Designing a minibinder for a putative Geobacteraceae response regulator

Target sequence: MQDAEILLVEDNSNCEELALRALRKAGYSNVAVARDGAEALGMLLGEAAEGRGHNEPDFVLLDMKLPKIDGVGVLQKIRSDERTKRLKVFALSSSEDPKDLEECRNLGVLAVLSKPLNPEVLRFWLSEEPVGTPRQ

Starting minibinder: SNLSPAEKAELLAAQAEELERQMKRLKRRYRRFKKGIKDKKAKAKVQKTFLTRMRFMRENIEERRRMQ

Co-folded model of the target and the binder:
């Protein structure tokens, strides 16, 4: 996919703006935004997701500190549903606390990315899976 | 489902092999990234996250092999 579809889950509008700027600098402009965990789950698992057919995001960038349903809660639901359990998720965190980071890794995030997001870090991690990779 | 001991061992071996393939792919991507990057701070951040992921995957491979 030349323009990967990204779901950004971020409740703070200033953090959202910084993330969108970094994503654009990294070459990603196909970004949908959810502003809390319930909205994110609705987009991934709700009727809208079933009606999209082919528009599952290629990557989810998930702020770990969200109101109501926090990032861990969102991850747990993603991993428990057959439609979404293989989604590629990156955790976004302002914290370097090893305890917080370990739980994210156990729930299968590919990496924990520190905020503010760096375009080169995004370029490295988000180029992981090109479309049509052959299987042997 | 309930797997026989032989089926369980085969599944664990297959999972370890898949993790090894994923590690090799990530290593190749990291080598290519290092050649093209000039920003020292970004390079350090990528290296830190890459090494953390590699350690996690390596630990998971070892765990699955011990369980065989």
């Amino acid at each position: 996919m030349q323009d990967a579809e990204i779901l950004l889950v971020e409740d703070n509008s200033n953090c959202e703006e910084l993330a969108l700027r970094a994503l654009r600098k990294a070459g990603y402009s196909n970004v949908a935004v959810a502003r809390d965990g319930a909205e994110a789950l609705g987009m991934l698992l709700g009727e809208a997701a079933e009606g999209r057919g082919h528009n599952e995001p290629d990557f989810v960038l998930l702020d770990m500190k969200l109101p109501k349903i926090d990032g861990v809660g969102v991850l747990q639901k993603i991993r428990s549903d057959e439609r979404t359990k293989r989604l590629k998720v990156f955790a976004l965190s302002s914290s370097e606390d090893p305890k917080d980071l370990e739980e994210c890794r156990n729930l299968g995030v590919l990496a924990v990315l520190s905020k503010p997001l760096n375009p080169e870090v995004l370029r490295f991690w988000l180029s992981e899976e090109p479309v049509g990779t052959p299987r042997q | 489902s309930n797997l026989s001991p032989a089926e369980k061992a085969e599944l664990l071996a297959a999972q370890a092999e898949e993790l090894e393939r994923q590690m090799k792919r990530l290593k190749r991507r990291y080598r290519r990234f290092k050649k093209g990057i000039k920003d020292k701070k970004a390079k350090a951040k990528v290296q830190k996250t890459f090494l953390t992921r590699m350690r996690f995957m390596r630990e998971n491979i070892e765990e699955r092999r011990r369980m065989q």

All structures and binding outcomes here are computed predictions, not measurements.

Round 1. The binder's second helix takes two mutations, A to V at position 42 and F to L at position 50. A42 rests against target E120, while F50 only grazes target W125. This variant is predicted to bind worse than the starting design, which remains the current lead. It has no reliable placement on the target, leaving the cause unclear.

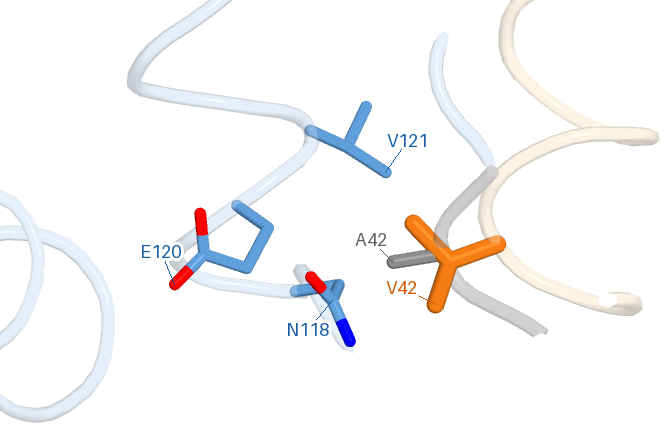
A42V near target N118, E120 and V121, with the old side chain gray, the new one orange and target residues blue. These views use one predicted model apiece and draw its polar contacts as dashes; the text follows the consensus of the predictions, so the two can differ.

Round 2. L to F at position 26, in the first helix, accompanies F to Y at position 56, in the second. L26 touches target F124 and W125, and F56 touches target R105. With these mutations, recognition is expected to stay about the same, and neither is kept. Both new residues preserve those contacts and F26 also reaches target V131, suggesting room for slightly larger side chains.

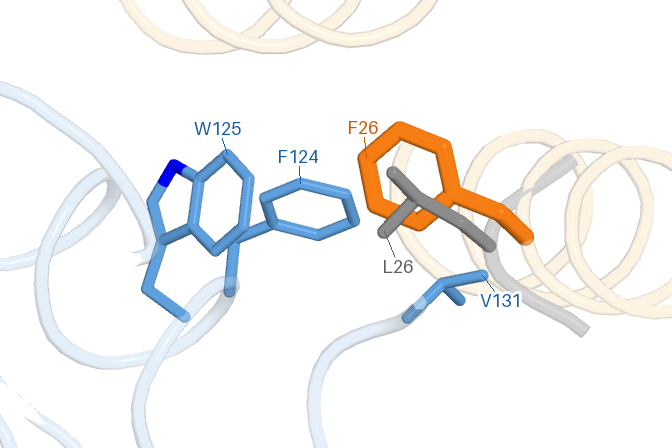
L26F with target F124, W125 and V131.

Round 3. K to I at position 48 replaces a second-helix lysine that forms a salt bridge with target E96. Predicted engagement falls far below that of the current lead. No dependable complex emerges, plausibly because isoleucine cannot pair with the acidic side chain.

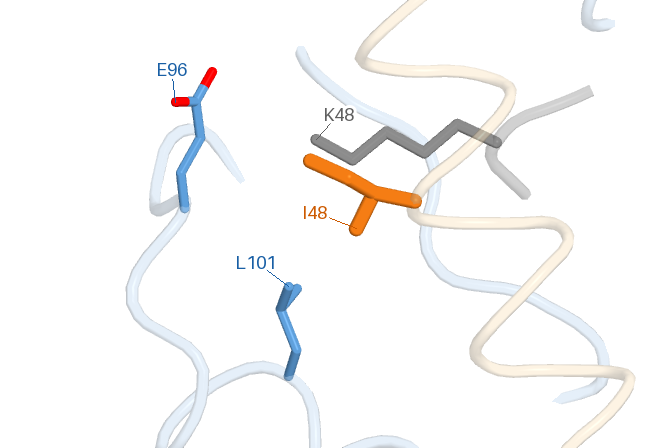
K48I with target E96 and L101.

Round 4. The mutation is R to E at position 29, in the first helix. R29 lies against target F124 and S127 and hydrogen bonds to the S127 backbone. The variant is predicted to bind far worse. Its position is uncertain, but glutamate cannot donate that bond and may be repelled by nearby target E128 and E129.

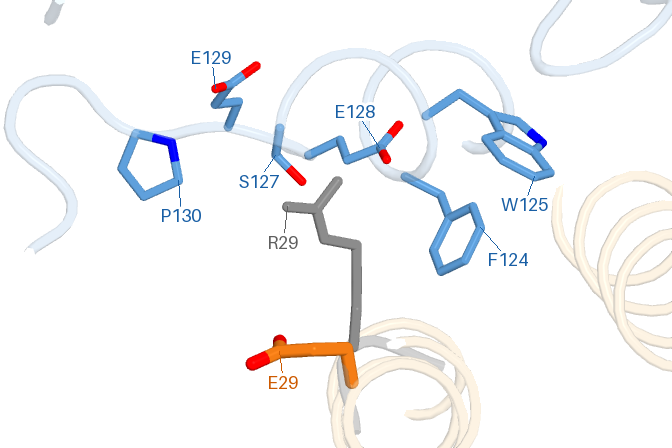
R29E overlaid on the current lead's pose, with target F124, S127, E128 and E129.

Round 5. V to E at position 46 comes with T to I at position 49, both in the second helix. V46 covers target V121 and F124, and T49 touches and hydrogen bonds to target W125. Should both be made, recognition is expected to deteriorate sharply. The model finds no convincing fit. A charge on a hydrophobic patch and a missing hydroxyl are both plausible causes.

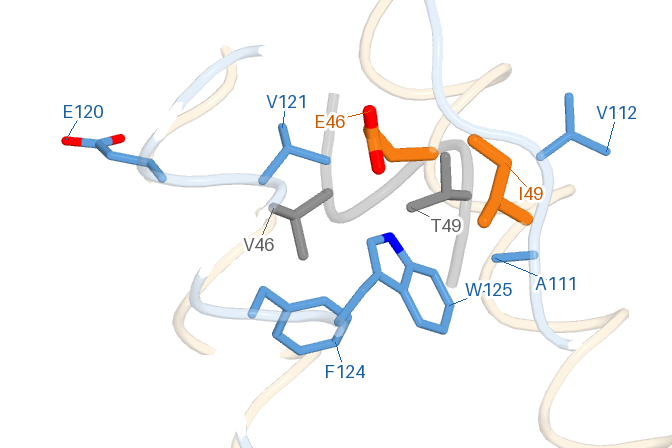
V46E and T49I with target E120, V121, F124 and W125.

Round 6. A to N at position 42 alters the alanine beside target E120. Computed engagement improves greatly, and this becomes the current lead. N42 keeps the E120 contact and hydrogen bonds to target N118. The binder shifts, bringing its F33 against target R123, K45 against N118 and V46 against E120, while two other contacts lapse. A compact amide seems to suit this polar spot.

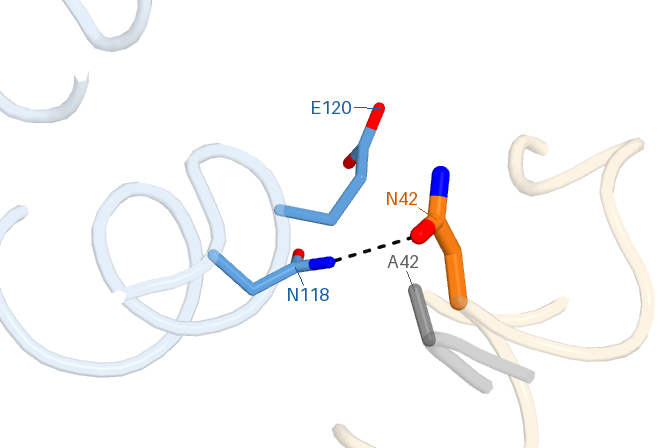
A42N with target N118 and E120.

Round 7. F to H at position 33 swaps a first-helix ring that leans on target R123 and F124. The variant is predicted to bind far worse. H33 retains both neighbors and gains a hydrogen bond to target E120, but binder R29, T49 and F56 each lose a contact. The new bond probably cannot make up for a less hydrophobic ring.

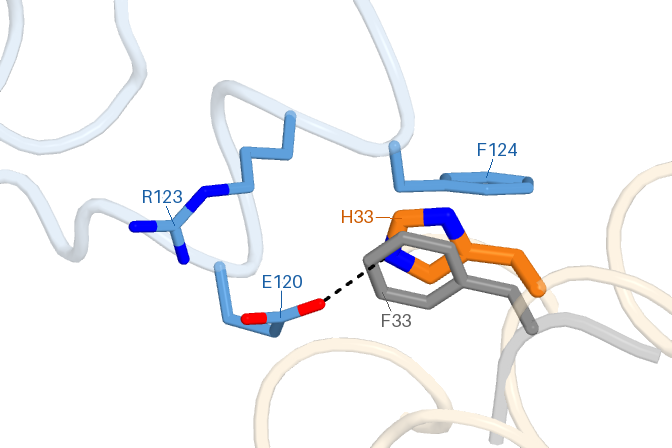
F33H with target E120, R123 and F124.

Round 8. R to W at position 25, in the first helix, joins E to D at position 59, in the second. R25 has no lasting target contact, while E59 forms a salt bridge with target R105 near the like-charged E102. Recognition is expected to weaken with this pair. W25 reaches target V131, but the shorter D59 loses touch with R105 and the binder shifts. Either mutation could be responsible.

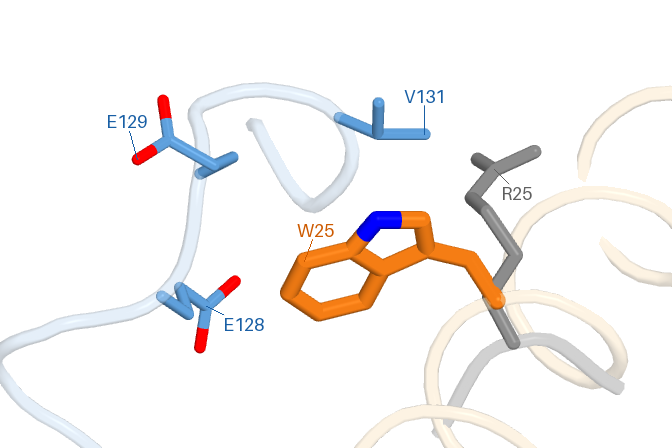
R25W with target E128, E129 and V131.

Round 9. R to V at position 25 is paired with R to I at position 53. Unlike the largely free R25, second-helix R53 touches target L110 and W125 and hydrogen bonds to the backbone of V109 and L110. Modelled engagement is greatly reduced. No trustworthy pose remains. Losing those backbone bonds is the likelier cause, though it is not tested alone.

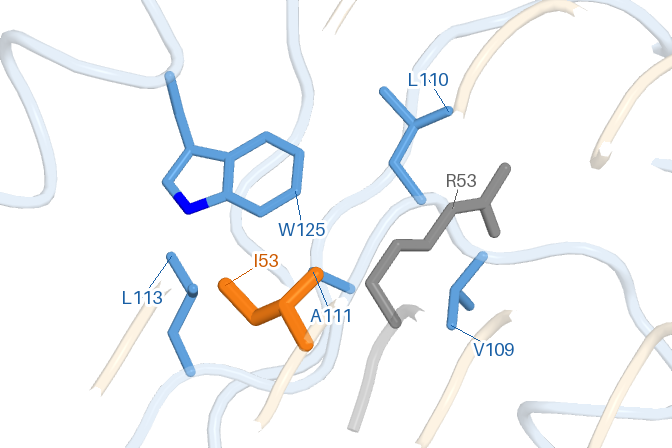
R53I with target V109, L110 and W125.

Round 10. F to H at position 56 changes a ring that now sits among target L101, C104, R105 and V112. The variant is predicted to bind far worse. H56 hydrogen bonds to R105 but loses the other three partners. Since tyrosine appeared tolerable in round 2, this site seems to prefer a larger, more hydrophobic ring to histidine.

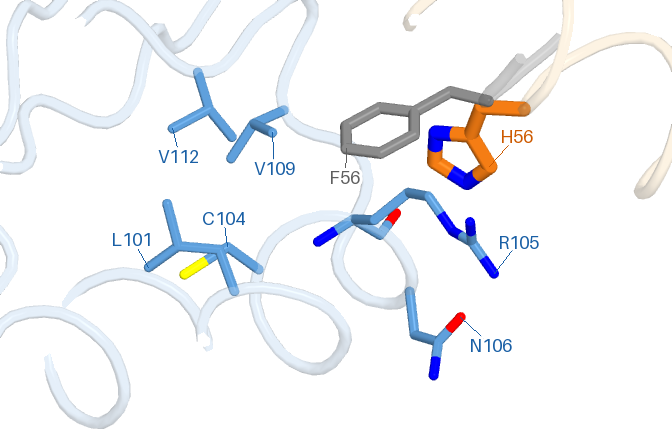
F56H with target L101, C104, R105 and V112.

Round 11. R to K at position 29 accompanies E to L at position 59. R29 now hydrogen bonds to target S127 and the F124 backbone and forms a salt bridge with E128, while E59 pairs with target R105 near E102. With both mutations, recognition is expected to improve, making this the current lead. K29 gives up the salt bridge but bonds to the backbone of F124 and S127. L59 rests on R105 without a salt bridge, perhaps relieving repulsion from E102. Neither mutation can be credited alone.

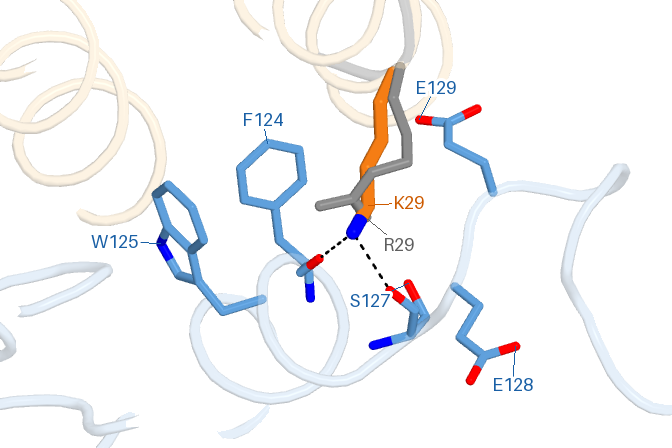
R29K with target F124, S127 and E128.

Round 12. N to Y at position 42 replaces the amide that hydrogen bonds to target N118 and touches E120. Predicted engagement drops steeply. Y42 touches both residues but makes no hydrogen bond, and the contacts that binder F33, K45 and V46 gained in round 6 disappear. The ring may be too bulky to reproduce asparagine's fit.

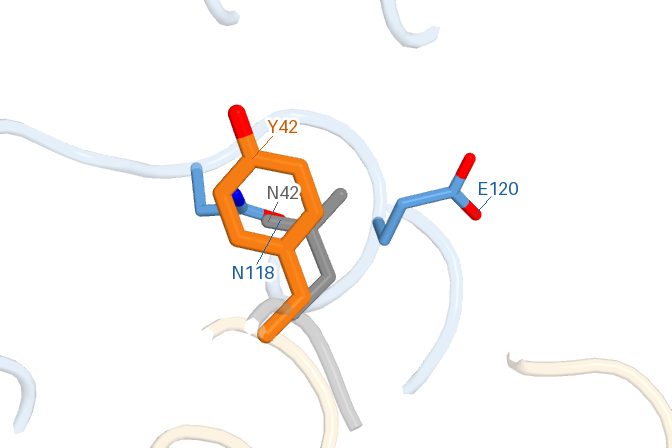
N42Y with target N118 and E120.

Round 13. I to V at position 37, in the loop between the helices, comes with K to S at position 48. I37 only brushes target E120, whereas K48 pairs with target E96. The variant is predicted to bind far worse. V37 remains marginal, and S48 makes no consistent contact. Together with round 3, this points to the lost salt bridge.

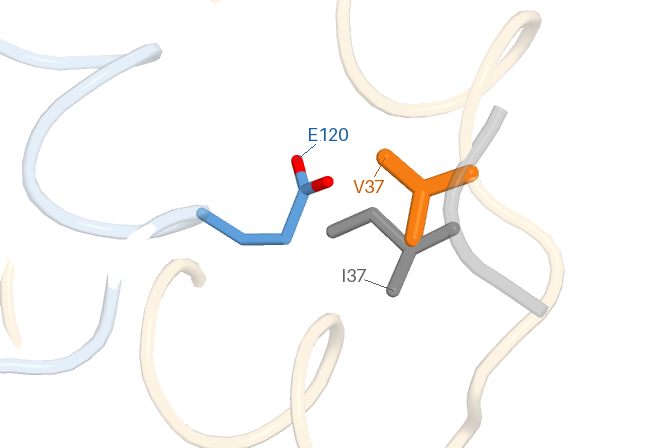
I37V with target E120.

Round 14. The mutations are L to G at position 26 and V to G at position 46. L26 touches target F124 and W125, and V46 touches target E120, V121 and F124. Should both be made, recognition is expected to decline severely. The binder cannot be placed reliably. Glycine removes hydrophobic bulk and may also destabilize both helices.

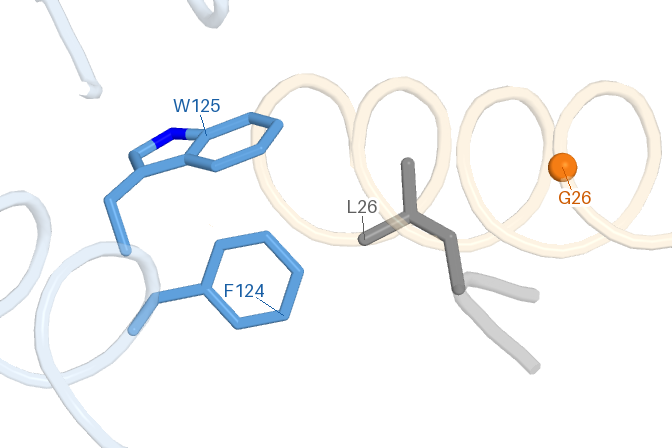
L26G overlaid on the current lead's pose, with target F124 and W125.

Round 15. R to N at position 32, in the first helix, joins T to W at position 49. R32 has no persistent target contact, while T49 fits against target L113 and W125, hydrogen bonding to the latter. Computed engagement is far lower. No credible arrangement is found. Tryptophan may crowd the site and, like isoleucine, lacks the hydroxyl, although neither is tested alone.

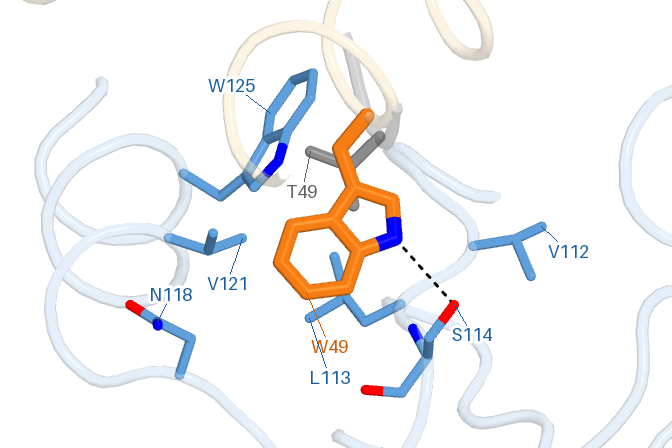
T49W with target L113, V121 and W125.

Round 16. K to H at position 45 accompanies V to M at position 46, both in the second helix. K45 touches target N118, and V46 touches target E120, V121 and F124. The variant is predicted to bind far worse. H45 trades N118 for a hydrogen bond to the target S114 backbone, and M46 keeps all of valine's partners. These contacts do not explain so large a loss.

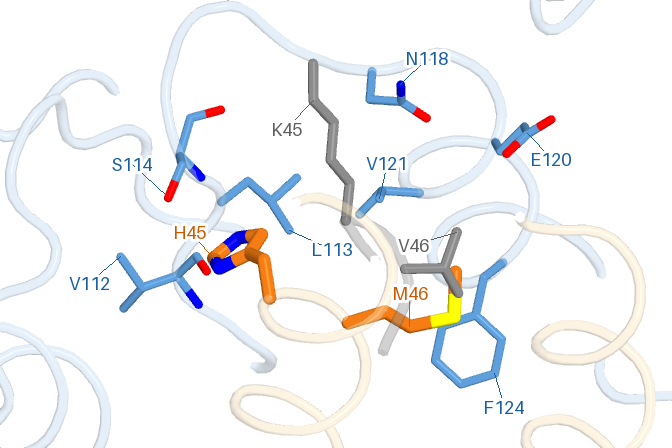
K45H and V46M with target S114, N118, V121 and F124.

The best design overall comes from round 11 and carries A to N at position 42, R to K at position 29 and E to L at position 59. It has a confidently modelled interface and is predicted to bind far better than the starting design.

Final minibinder: SNLSPAEKAELLAAQAEELERQMKRLKRKYRRFKKGIKDKKNKAKVQKTFLTRMRFMRLNIEERRRMQ

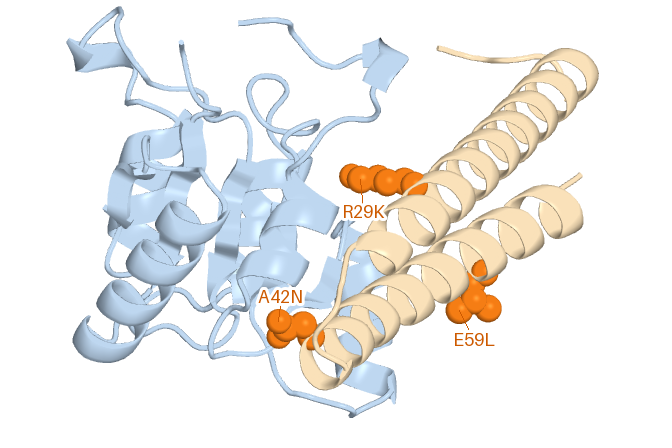
The final complex, with the target pale blue, the binder pale orange and side chains that differ from the start as orange spheres.

The predictions favor hydrophobic cover for target V121, F124 and W125, supplied by binder L26, Y30, F33 and V46, and a phenylalanine at position 56 beside target L101, C104 and V112. They also favor specific polar partners: binder N42 for target N118, T49 for W125, K48 for E96, R53 for the V109 backbone, and a positive side chain at position 29 for the backbone around S127. Leucine suits position 59 beside target R105, at least alongside K29.

They disfavor histidine at binder position 33 or 56, an acid at 29, tyrosine at 42 and loss of the charge at 48. Paired mutations also caution against replacing V46, T49 or R53. An added hydrogen bond is not enough to improve predicted binding, and appears most useful when the surrounding packing holds.